Researcher: A lone histidine sits among the strands of this site on a DUF7352 domain-containing protein from a Bacteroidales bacterium. The binder is an antibody Fv, its heavy chain (HC) and light chain (LC) each numbered sequentially.

Target: MKKIYKYTLQIEDKQTLKLPEGSKILSVAEQNNSIVLYALVNTATENVEHVSILIHGTGHPADDVEDYTFLGTVKLYGGDLMFHVFYKKI

Starting Fv: VH: EVQLLESGGGVVQPGGSLRLSCAASGFEFSDYENNWVRQAPGRGLEWVSAIINEEDNTYYADSVKGRFTISRDNSKNTLYLQMNSLRAEDTAVYYCAKFQLYDNSSNDDEDRDYWGQGTLVTVSS VL: DIVMTQSPLSLPVTPGEPASISCRSSQSLLGRDGTNYVDWYLQKPGQSPQLLIYLDDNRASGVPDRFSGSGSGTDFTLKISRVEAEDVGVYYCMQNFSMRLTFGQGTRLEIK

Modeller: Every structure and binding effect here, however believable, is computed rather than measured. Each trial is compared with the template, the best design so far.

Researcher: The first trial makes LC T35S, S98T and M99I. T35 has no steady contact, S98 grazes target E46 and V48, and M99 rests on P20 and V48.

Modeller: It greatly underperforms in silico. No reliable pose emerges, so the cause is unclear.

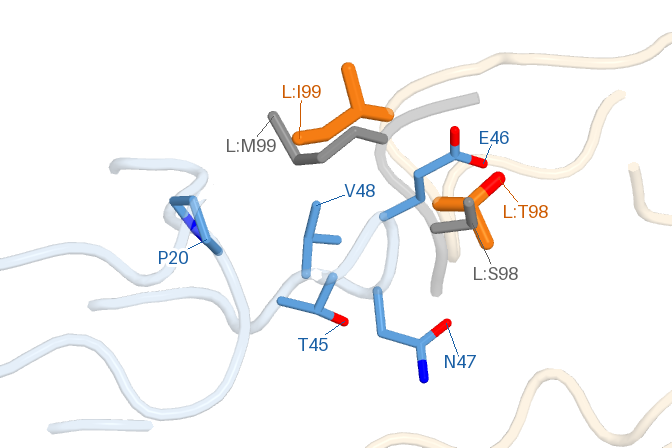
LC M99I and S98T near target P20, E46 and V48, with old side chains gray, new ones orange and the target blue. The close-ups each come from a single predicted structure, whose polar contacts are dashed; the text goes by what most predictions agree on, which may be fewer bonds.

Researcher: What about LC D33T? The aspartate lies against target I90.

Modeller: This greatly outperforms in silico and becomes the template. T33 hydrogen-bonds to the I90 backbone, as does LC R32, though some HC contacts lapse. Shedding a negative charge probably suits the end of the target chain, with its carboxylate.

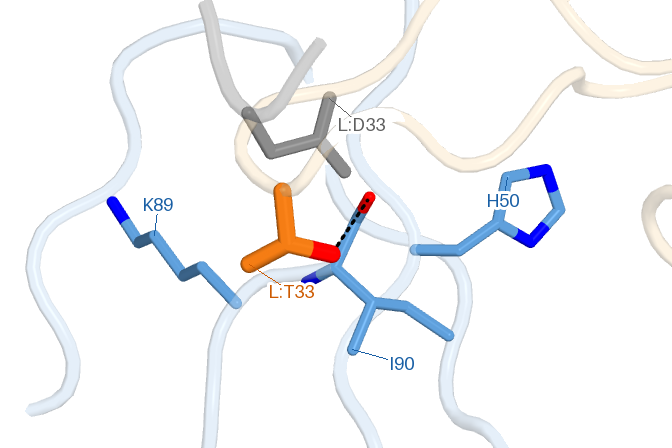
LC D33T with target H50, K89 and I90.

Researcher: Next come HC S105G, LC G31L and LC L101F. S105 has no steady contact, G31 brushes target I90, and L101 brushes K18.

Modeller: The trio underperforms badly in silico. L31 reaches H50 and I90, but salt bridges from LC R32 to target E49 and HC E33 to K18 vanish. Bulk at 31 may displace the loop.

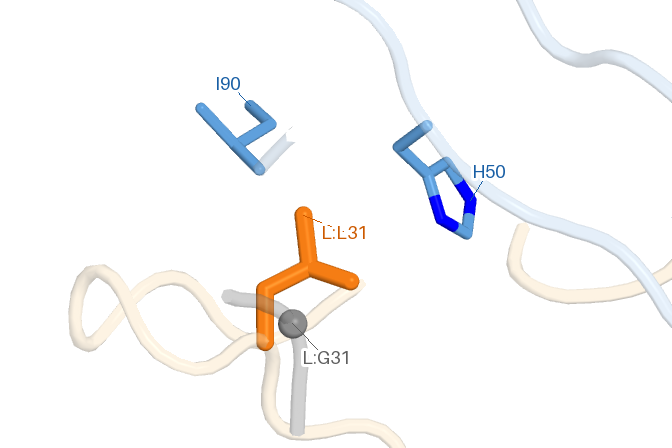
LC G31L with target H50 and I90, the old binder laid onto the new pose.

Researcher: And HC D103A with LC Y37F? D103 touches target K14; Y37 touches H50 and I90 and hydrogen-bonds to the H50 backbone.

Modeller: The pair underperforms in silico. A103 makes only glancing contacts. F37 keeps the packing and adds T16, but has no hydroxyl for the hydrogen bond, a plausible cost. LC T33 also loses its bonds to I90.

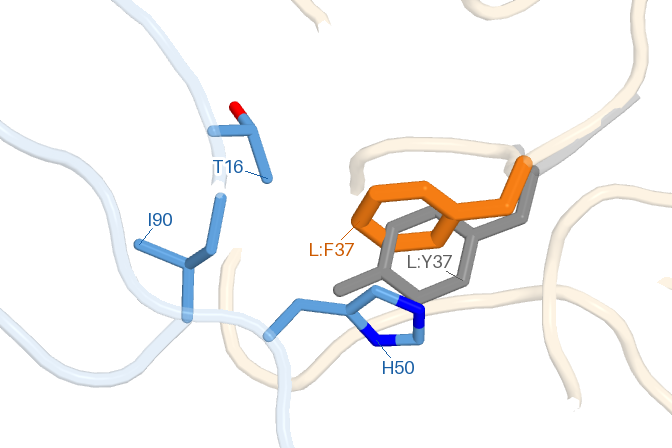
LC Y37F with target T16, H50 and I90, the old binder laid onto the new pose.

Researcher: How does HC L101N fare? That leucine has no steady target contact.

Modeller: In silico it underperforms by a wide margin. N101 skims target Q10, Q15 and T16, while LC L55 leaves H50 and LC T33 loses a bond to I90. The leucine may support its loop's shape, but the contacts don't settle it.

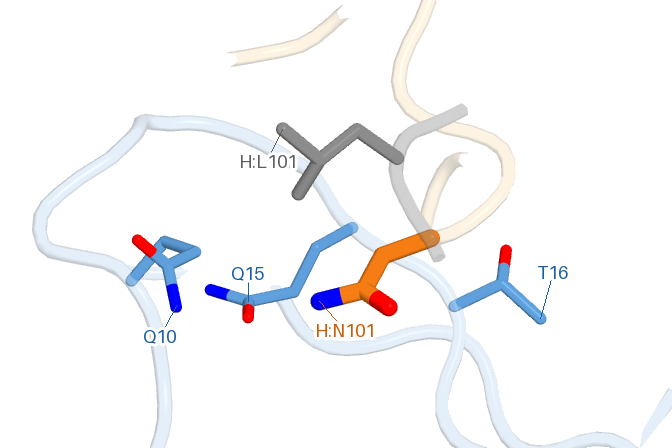
HC L101N with target Q10, Q15 and T16.

Researcher: Take HC D103A, HC N104S and LC M99Y. D103 touches target K14 and N104 grazes it; M99 contacts P20, E46 and V48.

Modeller: Together they outperform in silico, and all enter the template. A103 meets E12, S104 forms a backbone hydrogen bond with K14, and Y99 adds K18 to methionine's contacts. HC D111 no longer sits near like-charged E12. Broader packing and less repulsion could both help; no edit is isolated.

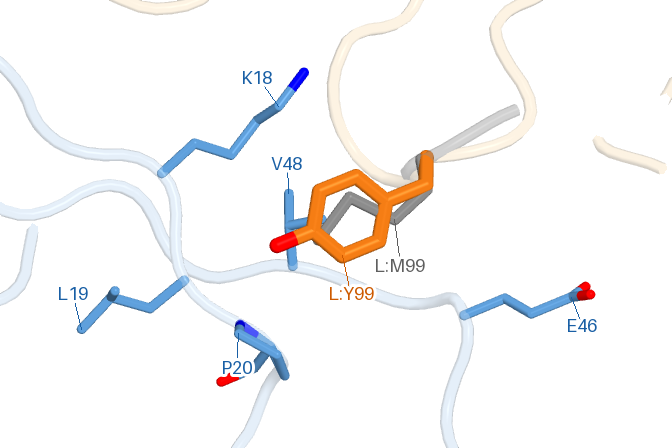
LC M99Y with target K18, P20, E46 and V48.

Researcher: Now LC R32Y and T33D. R32 salt-bridges target E49, touches K89 and bonds to the I90 backbone; T33 leans on I90.

Modeller: This underperforms heavily in silico. Y32 only touches I90, D33 bonds to T16, and LC Y37 loses its H50 hydrogen bond. Removing a positive charge while restoring a negative one likely sits poorly near E49.

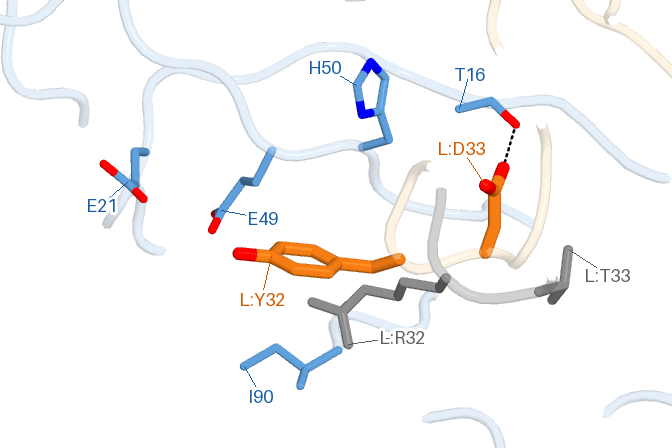
LC R32Y and T33D with target T16, E49 and I90, the old binder laid onto the new pose.

Researcher: What of HC S106K, LC Y37F and LC R100K? S106 has no steady contact, Y37 touches target E49, H50 and I90, and R100 salt-bridges E46.

Modeller: The set greatly underperforms in silico. K106 finds no partner and K100 keeps the bridge, but F37 loses E49 and the H50 hydrogen bond. The missing hydroxyl is again a suspect.

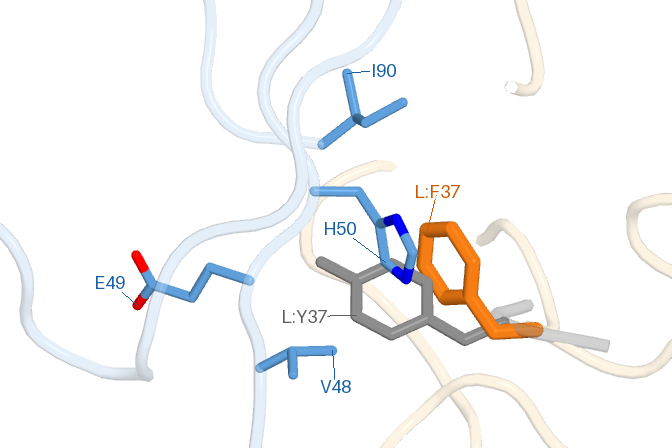
LC Y37F with target E49, H50 and I90.

Researcher: Consider LC T33D with Y37W, replacing two residues that contact target I90, the tyrosine also bonding to H50.

Modeller: In silico, this falls far below the template. The pose shifts, D33 bonds to T16, and W37 lies against T16, K18 and H50 without that hydrogen bond. The LC R32 bridge to E49 also breaks. Charge, ring size or both may be responsible.

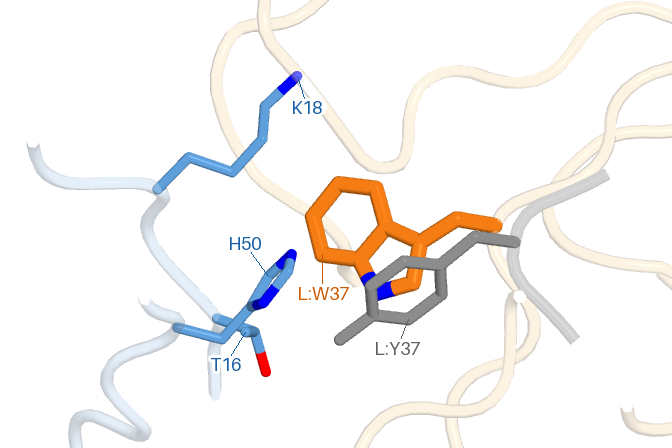
LC Y37W with target T16, K18 and H50, the old binder laid onto the new pose.

Researcher: Another trial joins HC L101N to LC G31V and V38L. L101 now touches target Q10, G31 brushes I90, and V38 has no steady contact.

Modeller: It underperforms in silico. N101 only skims Q15 and T16, and L38 stays clear. V31 meets H50 and I90 while LC R32 loses E49, as with leucine at 31. Still, L101N was costly alone and could explain the drop.

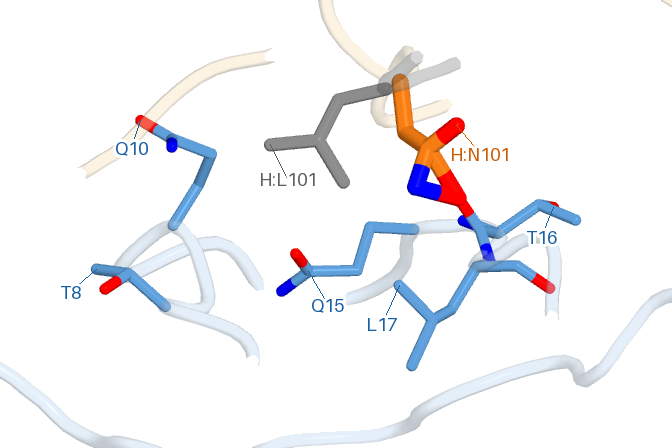
HC L101N with target Q10, Q15 and T16.

Researcher: Suppose we combine HC E55T, HC S106K and LC R100K. Only R100 has a steady contact, its bridge to target E46.

Modeller: It roughly ties in silico, so the template stays. T55 gains Y5 and K106 grazes D13, while K100 touches E46 without a salt bridge and some HC packing goes. Gains and losses may cancel.

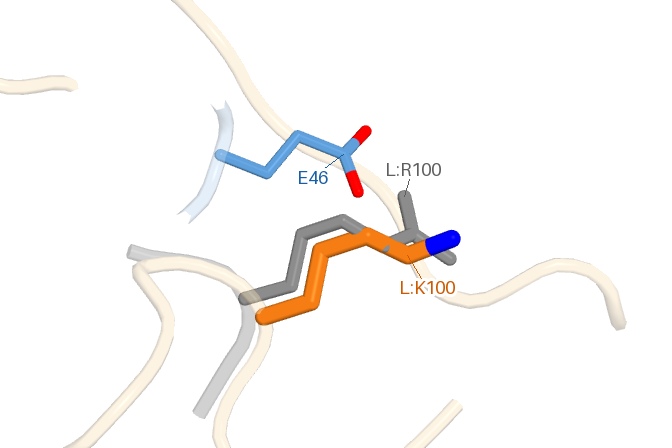
LC R100K with target E46.

Researcher: And LC N96F, F97L and S98K? N96 hydrogen-bonds to target K18 and H50, F97 to the V48 backbone, and S98 to the E46 backbone.

Modeller: These underperform sharply in silico. K98 gains a bridge to E46 and L97 keeps the V48 bond, but F96 cannot bond to K18. The pose shifts and HC contacts with T8, Y7 and Q10 disappear, which probably outweighs the new bridge.

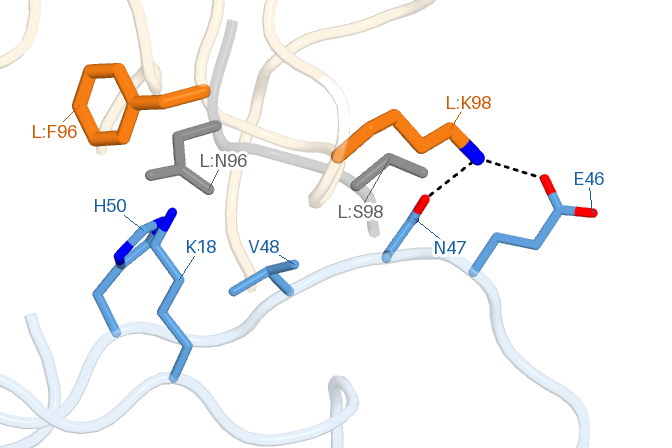
LC S98K and N96F with target K18, E46, N47 and H50.

Researcher: What does HC S106K do alone? The serine has no steady contact.

Modeller: It about matches the template in silico and is not kept. The lysine also finds no partner, so it probably did not cause the earlier loss alongside LC Y37F.

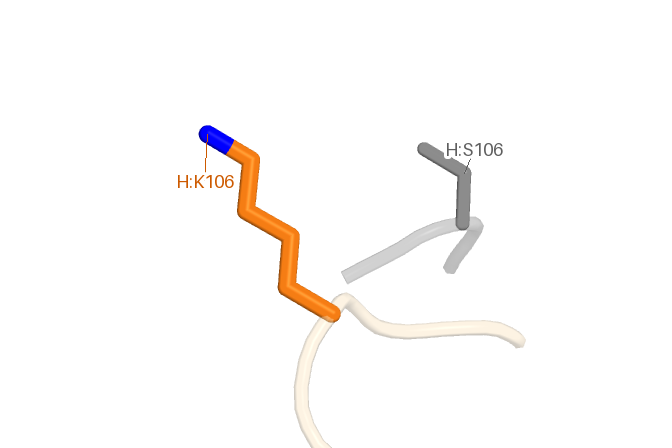
HC S106K, the old binder laid onto the new pose, with no target residue close enough to draw.

Researcher: Then HC E55T with N57L? E55 has no steady contact, and N57 rests against target Y5.

Modeller: The pair outperforms in silico and joins the template. T55 contacts Y5 and Y7, L57 contacts Y5 and T43, and HC E54 trades Y5 for a salt bridge to K6. Less polar side chains plausibly suit these aromatic rings, though neither edit is tested alone.

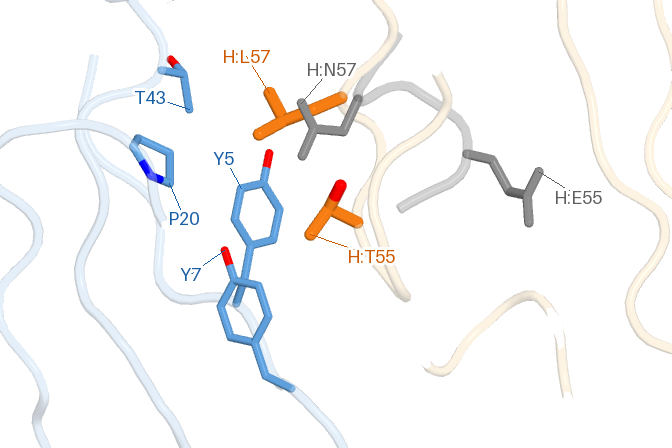
HC N57L and E55T with target Y5, Y7 and T43.

Researcher: How about LC T33N, Y99R and L101Y? T33 touches target I90, Y99 spans K18, P20, E46 and V48, and L101 brushes K18.

Modeller: That combination underperforms in silico. N33 bonds to the I90 backbone and Y101 to K18, but R99 loses P20 and brings positive charge beside K18, a likely penalty. HC Y32 also releases Q10.

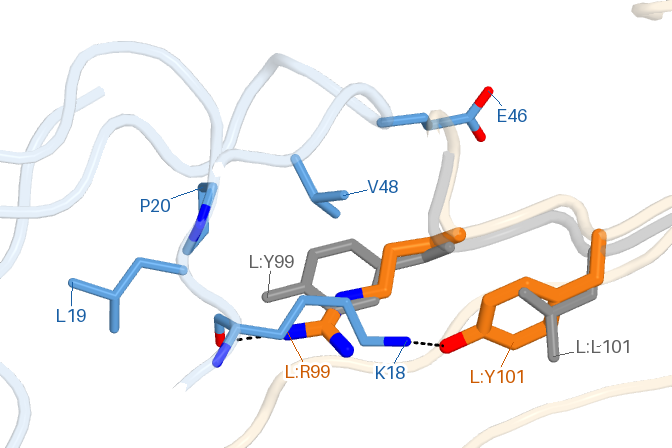
LC Y99R and L101Y with target K18, P20 and V48.

Researcher: Which design is best overall?

Modeller: The one carrying LC D33T and M99Y with HC E55T, N57L, D103A and N104S. It greatly outperforms the start in silico, with a confidently predicted interface.

Final Fv: VH: EVQLLESGGGVVQPGGSLRLSCAASGFEFSDYENNWVRQAPGRGLEWVSAIINETDLTYYADSVKGRFTISRDNSKNTLYLQMNSLRAEDTAVYYCAKFQLYASSSNDDEDRDYWGQGTLVTVSS VL: DIVMTQSPLSLPVTPGEPASISCRSSQSLLGRTGTNYVDWYLQKPGQSPQLLIYLDDNRASGVPDRFSGSGSGTDFTLKISRVEAEDVGVYYCMQNFSYRLTFGQGTRLEIK

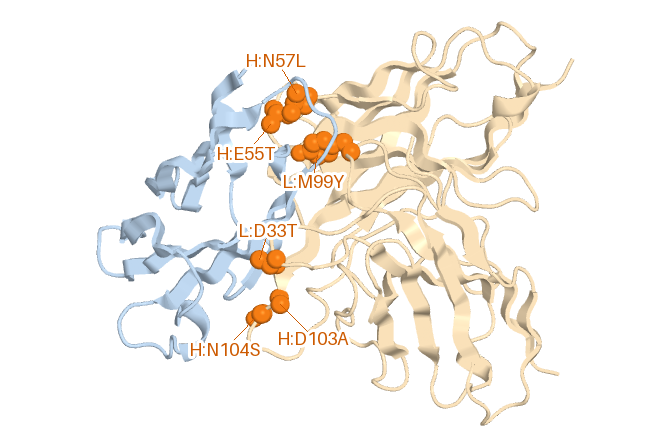
The final complex, target pale blue and binder pale orange, with side chains changed from the start as orange spheres.

Researcher: So what does this target want?

Modeller: Around target E49, H50 and I90, the predictions favor threonine over aspartate at LC 33, the clearest gain, with arginine at LC 32 and a hydrogen-bonding tyrosine at LC 37. LC 96 to 99 supply backbone bonds from E46 to H50, with asparagine at 96 reaching K18 and tyrosine at 99 covering P20 and V48. Target Y5 and Y7 appear to suit threonine and leucine at HC 55 and 57, while acidic HC 33, 54 and 56 pair with K18, K6 and K3.

The predictions argue against asparagine replacing leucine at HC 101. Less certainly, since these edits came in groups, they disfavor bulk at LC 31, other aromatics at LC 37 and positive charge beside target K18.